# Mutating an antibody Fv against a DUF551 protein

The target was a DUF551 domain-containing protein from Novosphingobium sp. ES2-1, and the binder was an antibody Fv made of a heavy and a light variable domain. Every structure and binding effect described here was computed, and none was measured.

Target sequence: MTTDWKPISTAPKNEAGEFLGPTILIYYQADGLPWPAYWGPSSDSRIDGAWMCADDDAGEFRTEDVTHWMPLPPAPTPQEARHD

Starting design: VH: EVKLHQSGAELVNPGASVKISCKAPGYPYRRWFIEWVKQRPGHGLEWIGEIDMLDLETNYNEKFKDKATFTADTSSNTAYMQLSSLTSDDSAVYYCAKSAIRYWGQGTTVTVSS VL: DIELTQSPSSMYASLGERVTITCKASQDVKKWFNWFQQKPGKSPKTLIYHANFLEDGVPSRFSGSGSGQDYSLIISSLEFEDMGIYYCLQTYGLPKTFGGGTKLELK

Structure prediction before any mutation:
Amino acid sequence: MTTDWKPISTAPKNEAGEFLGPTILIYYQADGLPWPAYWGPSSDSRIDGAWMCADDDAGEFRTEDVTHWMPLPPAPTPQEARHD
Amino acid sequence: EVKLHQSGAELVNPGASVKISCKAPGYPYRRWFIEWVKQRPGHGLEWIGEIDMLDLETNYNEKFKDKATFTADTSSNTAYMQLSSLTSDDSAVYYCAKSAIRYWGQGTTVTVSS
Amino acid sequence: DIELTQSPSSMYASLGERVTITCKASQDVKKWFNWFQQKPGKSPKTLIYHANFLEDGVPSRFSGSGSGQDYSLIISSLEFEDMGIYYCLQTYGLPKTFGGGTKLELK
């Protein structure tokens, strides 16, 4: 199972009339870490939106530093036991 | 749970300045804003402006641009608002808020003696 | 400035009653709209953010609706602890602006 990073320009955002986009995994180059995030309203109303941390706080990722995304990984599958 | 903590009440003379602090949880490398709001009995609530705790950029309500000055200490996640040339019209409760005014501080009462 | 016209300015309601408070913006604010409650001597407490999202820890009898210029706060069944002043707030335009408040009192 391999998940490839995609350019952020292809990331799903909110649909017309929706407040929030789906939760995805973004790569944030400012700290070098992947984060669960969604597209939502920025505290700066002069911009259309921002990538928001899916954690319980309202921090916004700086748009120019969100470079890639991928779907969230699926939940781990329990390893099947072997009985020989 | 987001909690904002403001400095204590101030009793000040006309013409003086006062500096109010607001400490809030912050996040390295991410944009987050501290908003400042004035509440005056009989006059409702007024947005004073905001500071971006990442880049220290500010947006002031034009009504307050000659009254309020925002600064911050990003290492301690503490924002400051200085109010200058105080008059009785500046007597109010001042709140800091976070996340498009979703989370509120406890308020700081400023009383300008007459 | 975007003006918020909040109605009513005050009201009396009975326990268990459905209460609706409205707020009309002078222009489309794109659901950048919060509702908060303030009790005497206390700081504001957000109830609803971005038009219709319930803040954590707020009872489910509170709900928000609206889009464009027209927004409503609904209390489905009024309880004693719901007394206080309710405010709307838009965060779409600068300066950010508040409604005039609605004082909610029990009959």
């Amino acid at each position: 199972m391999t998940t490839d990073w995609k350019p952020i320009s292809t990331a799903p955002k909110n649909e017309a009339g929706e407040f929030l986009g789906p939760t995805i995994l973004i790569y944030y180059q400012a700290d070098g870490l992947p984060w669960p995030a969604y597209w939502g309203p920025s505290s700066d109303s002069r911009i259309d939106g921002a990538w928001m941390c899916a954690d319980d706080d309202a921090g916004e990722f700086r748009t120019e530093d969100v470079t890639h995304w991928m779907p969230l990984p699926p939940a781990p599958t329990p390893q099947e036991a072997r009985h020989d | 749970e987001v909690k904002l903590h403001q400095s204590g009440a101030e009793l000040v003379n006309p013409g003086a300045s006062v500096k109010i602090s607001c400490k809030a949880p912050g996040y390295p490398y991410r944009r987050w804003f501290i908003e400042w709001v004035k509440q005056r009995p009989g006059h409702g609530l007024e947005w004073i402006g905001e500071i971006d705790m990442l880049d220290l950029e500010t947006n002031y309500n034009e009504k307050f641009k000659d009254k309020a000055t925002f600064t911050a200490d990003t290492s301690s996640n503490t924002a400051y608002m200085q109010l200058s040339s105080l008059t009785s019209d500046d007597s109010a409760v001042y709140y800091c808020a976070k996340s498009a005014i979703r989370y509120w501080g406890q308020g700081t009462t400023v009383t300008v003696s007459s | 400035d975007i003006e918020l016209t909040q109605s009513p300015s005050s009201m009396y309601a009975s326990l268990g009653e459905r209460v609706t408070i409205t707020c009309k913006a002078s222009q489309d604010v794109k659901k950048w709209f919060n509702w908060f409650q303030q009790k005497p001597g206390k700081s504001p407490k957000t109830l609803i953010y971005h038009a219709n999202f319930l803040e954590d820890g707020v009872p489910s009898r509170f709900s928000g609706s609206g889009s464009g210029q027209d927004y409503s706060l609904i209390i489905s069944s009024l309880e004693f602890e719901d007394m206080g002043i309710y405010y709307c707030l838009q965060t779409y335009g600068l300066p950010k602006t508040f409604g005039g408040g609605t004082k909610l009192e029990l009959k």

Residues are numbered sequentially along each chain, without a special antibody scheme. Those labelled heavy or light belong to the binder.

In the starting model, both chains met the target stretch from Pro41 to Ser45. Heavy Phe33 lay against target Ser43 and Asp44, light Trp32 covered target Pro41 through Ser43, and heavy Ala100 and light Lys96 hydrogen-bonded to target Ser43. In the first heavy-chain binding loop, CDR-H1, Arg30 rested on target Cys53, Glu60 and Phe61. Salt bridges joined heavy Arg31 to target Asp44 and heavy Asp55 to target Arg62. Light His50 and Phe53 shared a hydrophobic patch around target Phe19. Each mutant was made from, and compared with, the best design up to that point, called the working design.

Mutant 1. Light G93S and L94G, both in CDR-L3, made the modelled interaction much stronger. Light Leu94 had only grazed target Ser45 and Arg46, and the new residues merely brushed Ser45. The gains came elsewhere: heavy Glu50 formed hydrogen bonds to the side chain and backbone of target Ser45, and heavy Tyr27 bonded to the backbone of target Asp57. Removing the leucine may have let the target loop settle against the heavy chain, though this pair could not separate the two mutations. Both entered the working design.

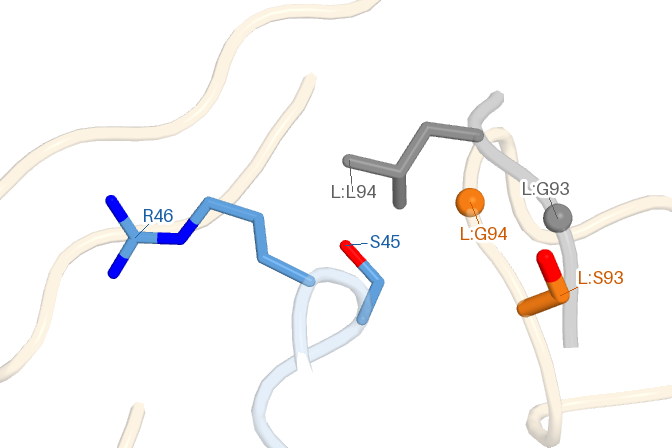
Light G93S and L94G are shown beside target Ser45 and Arg46, with old side chains in gray, new ones in orange and target residues in blue. Only one of the repeated predictions is pictured each time, with dashes for its possible hydrogen bonds; some don't hold up in repeat predictions, and the text doesn't count them.

Mutant 2. Light G94A lowered predicted affinity, and the glycine was kept. Alanine touched target Ser45 as faintly as glycine had, so the local contacts did not explain the result. Farther off, heavy Asp55 lost its salt bridge to target Arg62, and heavy Arg30 left target Glu60. Glycine takes little room and allows backbone angles that other residues resist, and either property may have mattered here.

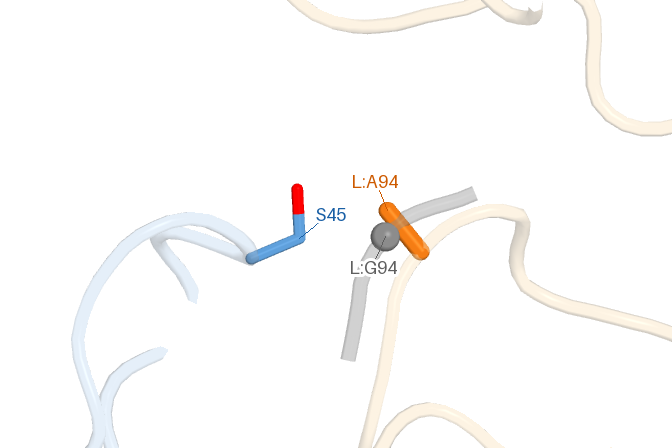
Light G94A is shown next to target Ser45.

Mutant 3. With heavy E35Q and S99N, the design ranked far worse, and neither was retained. Heavy Glu35 in CDR-H1 had scarcely reached target Ser43, whereas Ser99 in CDR-H3 had hydrogen-bonded to target Asp57. The longer asparagine did not keep that bond. Heavy Tyr27 also lost its bond to the same aspartate's backbone, and heavy Arg31 lost its salt bridge to target Asp44. A new bridge from heavy Arg30 to target Asp56 apparently could not compensate.

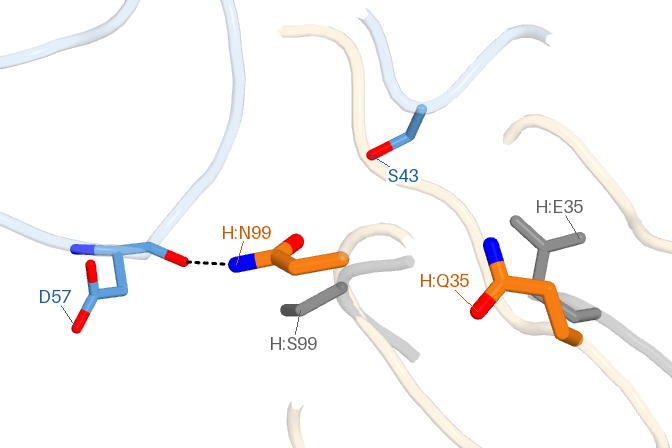
Heavy E35Q and S99N are shown with target Ser43 and Asp57.

Mutant 4. Heavy R102S left the Fv much less likely to bind, by the model. This CDR-H3 arginine had formed a salt bridge with target Asp56, while the short, neutral serine made no lasting contact. Hydrogen bonds from heavy Glu50 and Asn59 to target Ser45 vanished too. Because the mutation came alone, it gave good reason to think that this acidic target loop favored a long, positive partner. The arginine stayed.

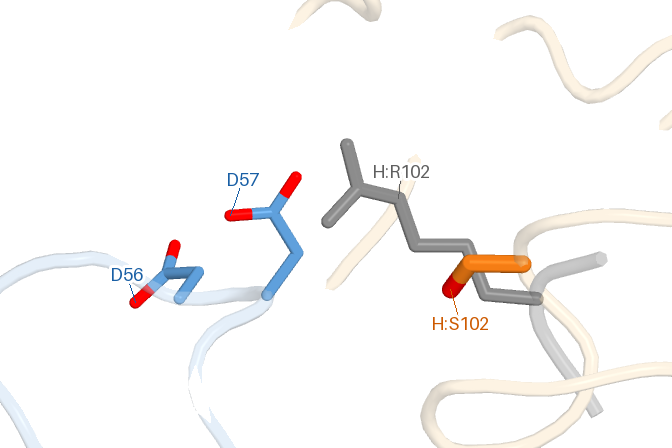
Heavy R102S is shown near target Asp56 and Asp57.

Mutant 5. Heavy F33H, in CDR-H1, sharply weakened the modelled interaction and was dropped. Phenylalanine had lain against target Ser43 and Asp44. Histidine still touched the aspartate but now met the serine through a hydrogen bond, while heavy Glu50 lost its bond to the target Ser45 side chain and heavy Arg31 parted from target Arg62. A polar group must shed water to bond at an interface, so the new hydrogen bond may have been worth less than the larger ring's packing.

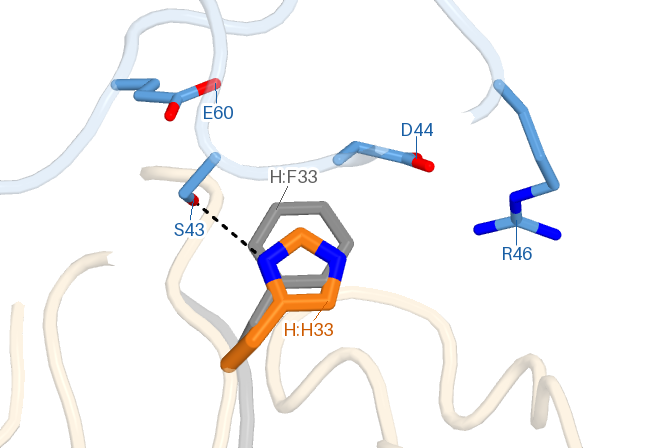
Heavy F33H is shown among target Ser43, Asp44, Arg46 and Glu60.

Mutant 6. Combining heavy N59G with S99N gave far lower predicted affinity, leaving the working design unchanged. Heavy Asn59 in CDR-H2 had hydrogen-bonded to target Ser45 and leaned on Arg46, and glycine had no side chain to do either. As in mutant 3, heavy positions 99 and 27 lost their bonds to target Asp57. Polar contacts were thus removed from two target loops at once, and either loss could have contributed.

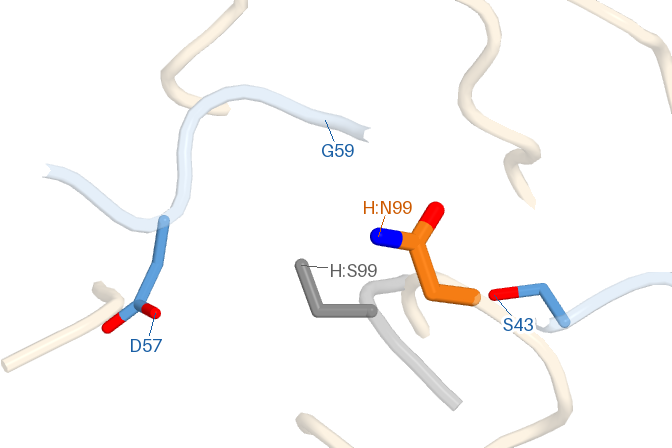
Heavy S99N is shown with target Ser43, Asp57 and Gly59.

Mutant 7. Heavy R31K and L54W together ranked worse and were set aside. Lysine preserved the backbone hydrogen bond to target Glu60, which needs no particular side chain, but lost arginine's salt bridge to target Asp44. Keeping the charge had not kept the contact. Tryptophan rested on target Arg62 as leucine had, yet neighboring heavy Asp55 lost its bridge to that arginine, perhaps through crowding.

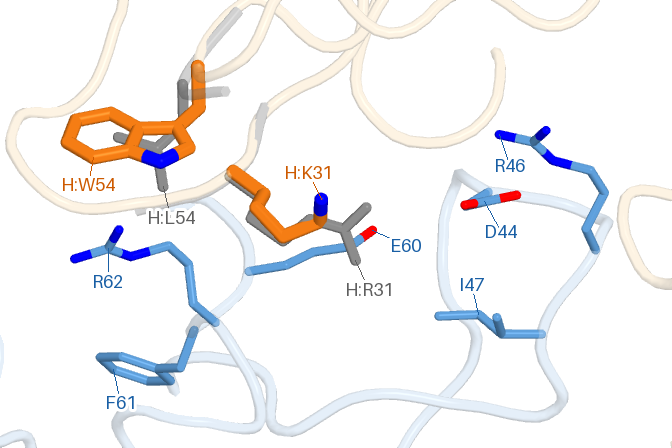
Heavy R31K and L54W are shown with target residues including Asp44, Glu60 and Arg62.

Mutant 8. Heavy S99R paired with light G94D produced a much weaker modelled interaction, and both were discarded. The arginine exchanged serine's bond to target Asp57 for a salt bridge and hydrogen bond with target Asp56, plus a hydrogen bond to target Tyr38. Light Asp94 bonded to target Ser45, while heavy Glu50 lost its hold on that serine's backbone. The attractive new contacts may have come at the expense of better ones.

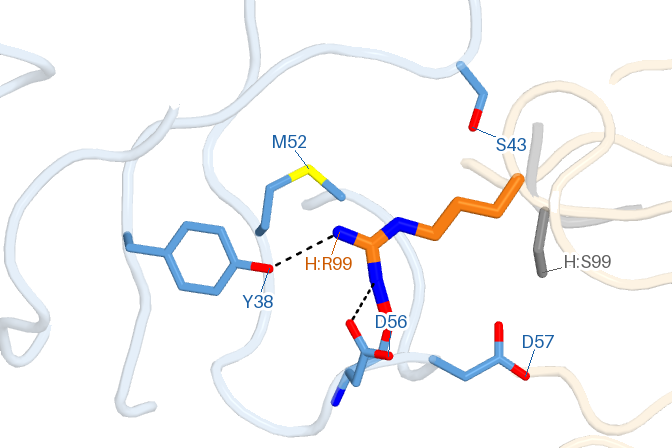
Heavy S99R is shown with target residues including Tyr38, Asp56 and Asp57.

Mutant 9. Heavy E57D, in CDR-H2, raised predicted affinity and joined the working design. Both glutamate and aspartate formed a salt bridge with target Arg46, so the contacts did not account for the gain. Aspartate is shorter by one methylene group and may have given up less freedom of motion in making the same bridge.

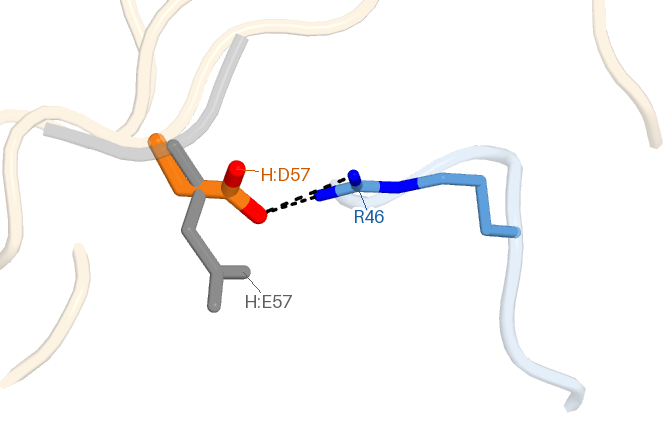
Heavy E57D is shown beside target Arg46.

Mutant 10. Heavy R30L with light G94L ranked far worse, so neither was carried forward. Heavy Leu30 touched a broad patch that included target Tyr28, Cys53 and Phe61, but it lacked arginine's hydrogen bond to the backbone of target Ala58. In the working design, light Gly94 now shared a backbone hydrogen bond with target Ser45, and restoring leucine reduced this to a glancing contact. The light mutation might have explained much of the decline, leaving the effect of R30L uncertain.

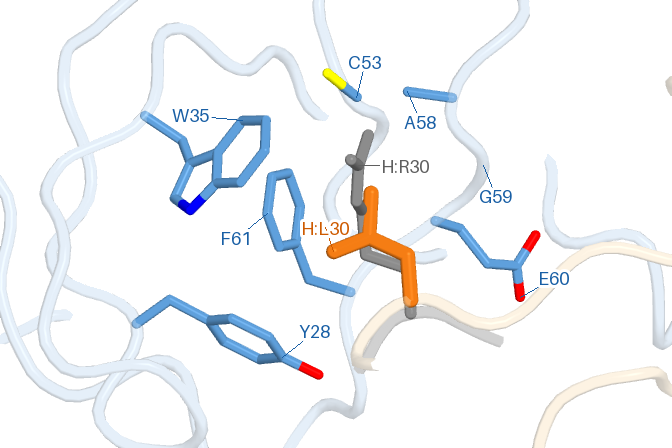
Heavy R30L is shown with target residues including Tyr28, Cys53, Ala58 and Phe61.

Mutant 11. After heavy A100L, the model judged binding less likely, and alanine remained. Leucine still lay against target Ser43, but the hydrogen bond from its backbone to that serine was gone. Light His50 also left target Pro41, while light Trp32 picked up target Leu20 and Gly40. The extra bulk in CDR-H3 probably disturbed a close fit.

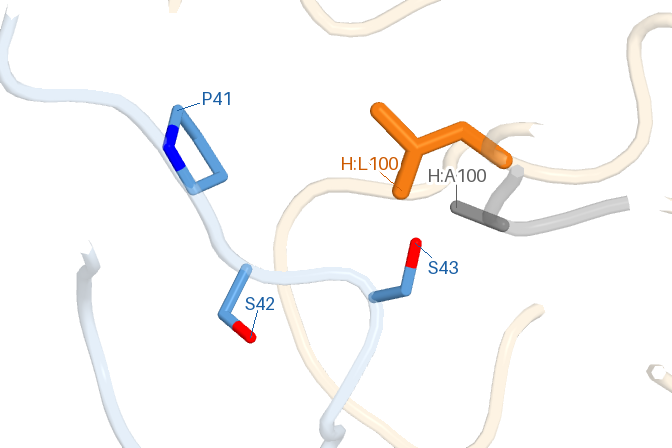
Heavy A100L is shown alongside target Pro41, Ser42 and Ser43.

Mutant 12. Light W32R, in CDR-L1, strengthened the modelled interaction and was adopted. In the working design, tryptophan had rested on target Pro41 and Asp48. Arginine kept the proline contact and added a hydrogen bond to the aspartate's backbone, while heavy Arg31 shifted its packing from target Asp44 to Glu60. Arginine can pack with its stem and donate hydrogen bonds with its tip, which plausibly suited this spot even though no salt bridge appeared.

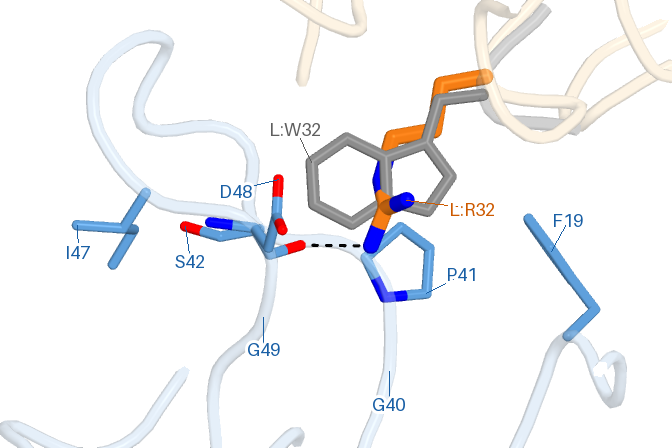
Light W32R is shown with target residues including Phe19, Pro41 and Asp48.

Mutant 13. With light G94F, predicted affinity fell steeply, and glycine again stayed. The ring did pack against target Ser45, but heavy Tyr27 lost a hydrogen bond to target Asp57 and heavy Arg31 lost contact with target Arg62. Together with the milder decline for alanine, this suggested that bulk here unsettled the wider interface.

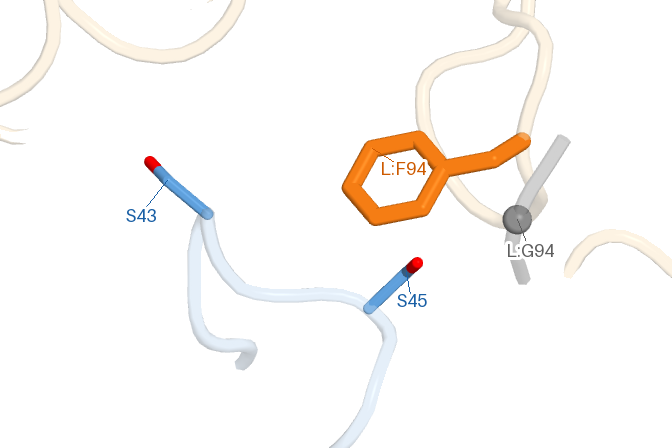
Light G94F is shown near target Ser43 and Ser45.

Mutant 14. Heavy D55Q and S99G made the Fv less likely to bind, by the model, and were not kept. Neutral glutamine still touched target Arg62 but could not form a salt bridge. Glycine removed the hydroxyl that had bonded to target Asp57, which also lost a hydrogen bond from heavy Tyr27 and a salt bridge from heavy Lys98. Heavy Ser99 may have helped organize this cluster, although it was never mutated alone.

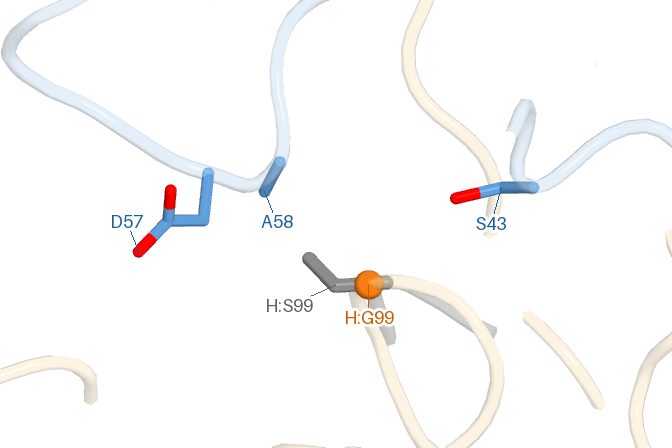
Heavy S99G is shown with target Ser43, Asp57 and Ala58.

Mutant 15. Light F53K and G94D ranked far below the working design and were rejected. Light Phe53 in CDR-L2 had covered target Phe19 and Leu20, a nonpolar surface on which lysine found no stable contact. Light Asp94 again bonded to target Ser45, and this time heavy Glu50 lost its bonds to both that serine's side chain and its backbone. The two acids may have competed for one partner, but the cost could not be divided between the mutations.

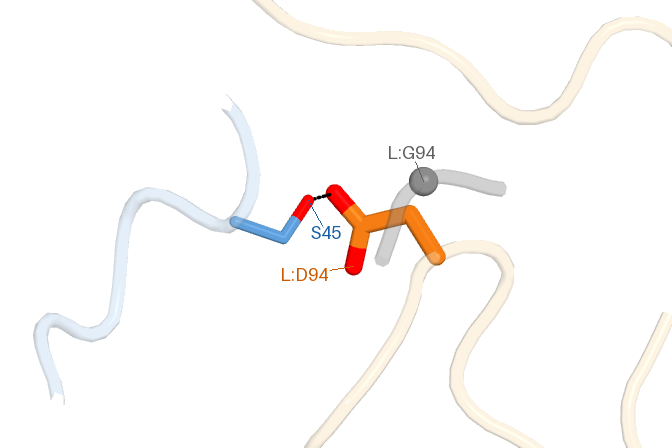
Light G94D is shown beside target Ser45.

The best design overall was mutant 12, which carried heavy E57D and light W32R, G93S and L94G. It ranked far better than the start, and its interface was predicted with confidence.

Final design: VH: EVKLHQSGAELVNPGASVKISCKAPGYPYRRWFIEWVKQRPGHGLEWIGEIDMLDLDTNYNEKFKDKATFTADTSSNTAYMQLSSLTSDDSAVYYCAKSAIRYWGQGTTVTVSS VL: DIELTQSPSSMYASLGERVTITCKASQDVKKRFNWFQQKPGKSPKTLIYHANFLEDGVPSRFSGSGSGQDYSLIISSLEFEDMGIYYCLQTYSGPKTFGGGTKLELK

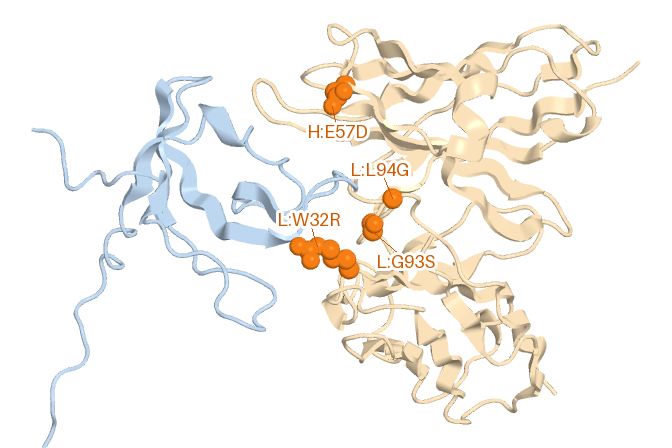
The whole final complex is shown with the target in pale blue, the binder in pale orange and the side chains that differ from the start as orange spheres.

The predictions favored charged and polar partners for the target's loops. Heavy Arg102 met target Asp56, while heavy Tyr27, Lys98 and Ser99 gathered around target Asp57. Heavy Arg31 paired with target Asp44, and aspartates at heavy 55 and 57 paired with target Arg62 and Arg46, respectively. Of these binder positions, only heavy 102 and 57 were tested alone.

Along target Pro41 to Ser45, the model preferred arginine at light 32, a nonpolar ring at heavy 33, a small residue at heavy 100 and glycine at light 94, with heavy Glu50 and Asn59 bonding to target Ser45. An aromatic at light 53 appeared to suit target Phe19 and Leu20, on less direct evidence. The predictions argued against adding a side chain at light 94, enlarging heavy 100 or giving up established salt bridges, and a new local contact often failed to help when others were lost with it.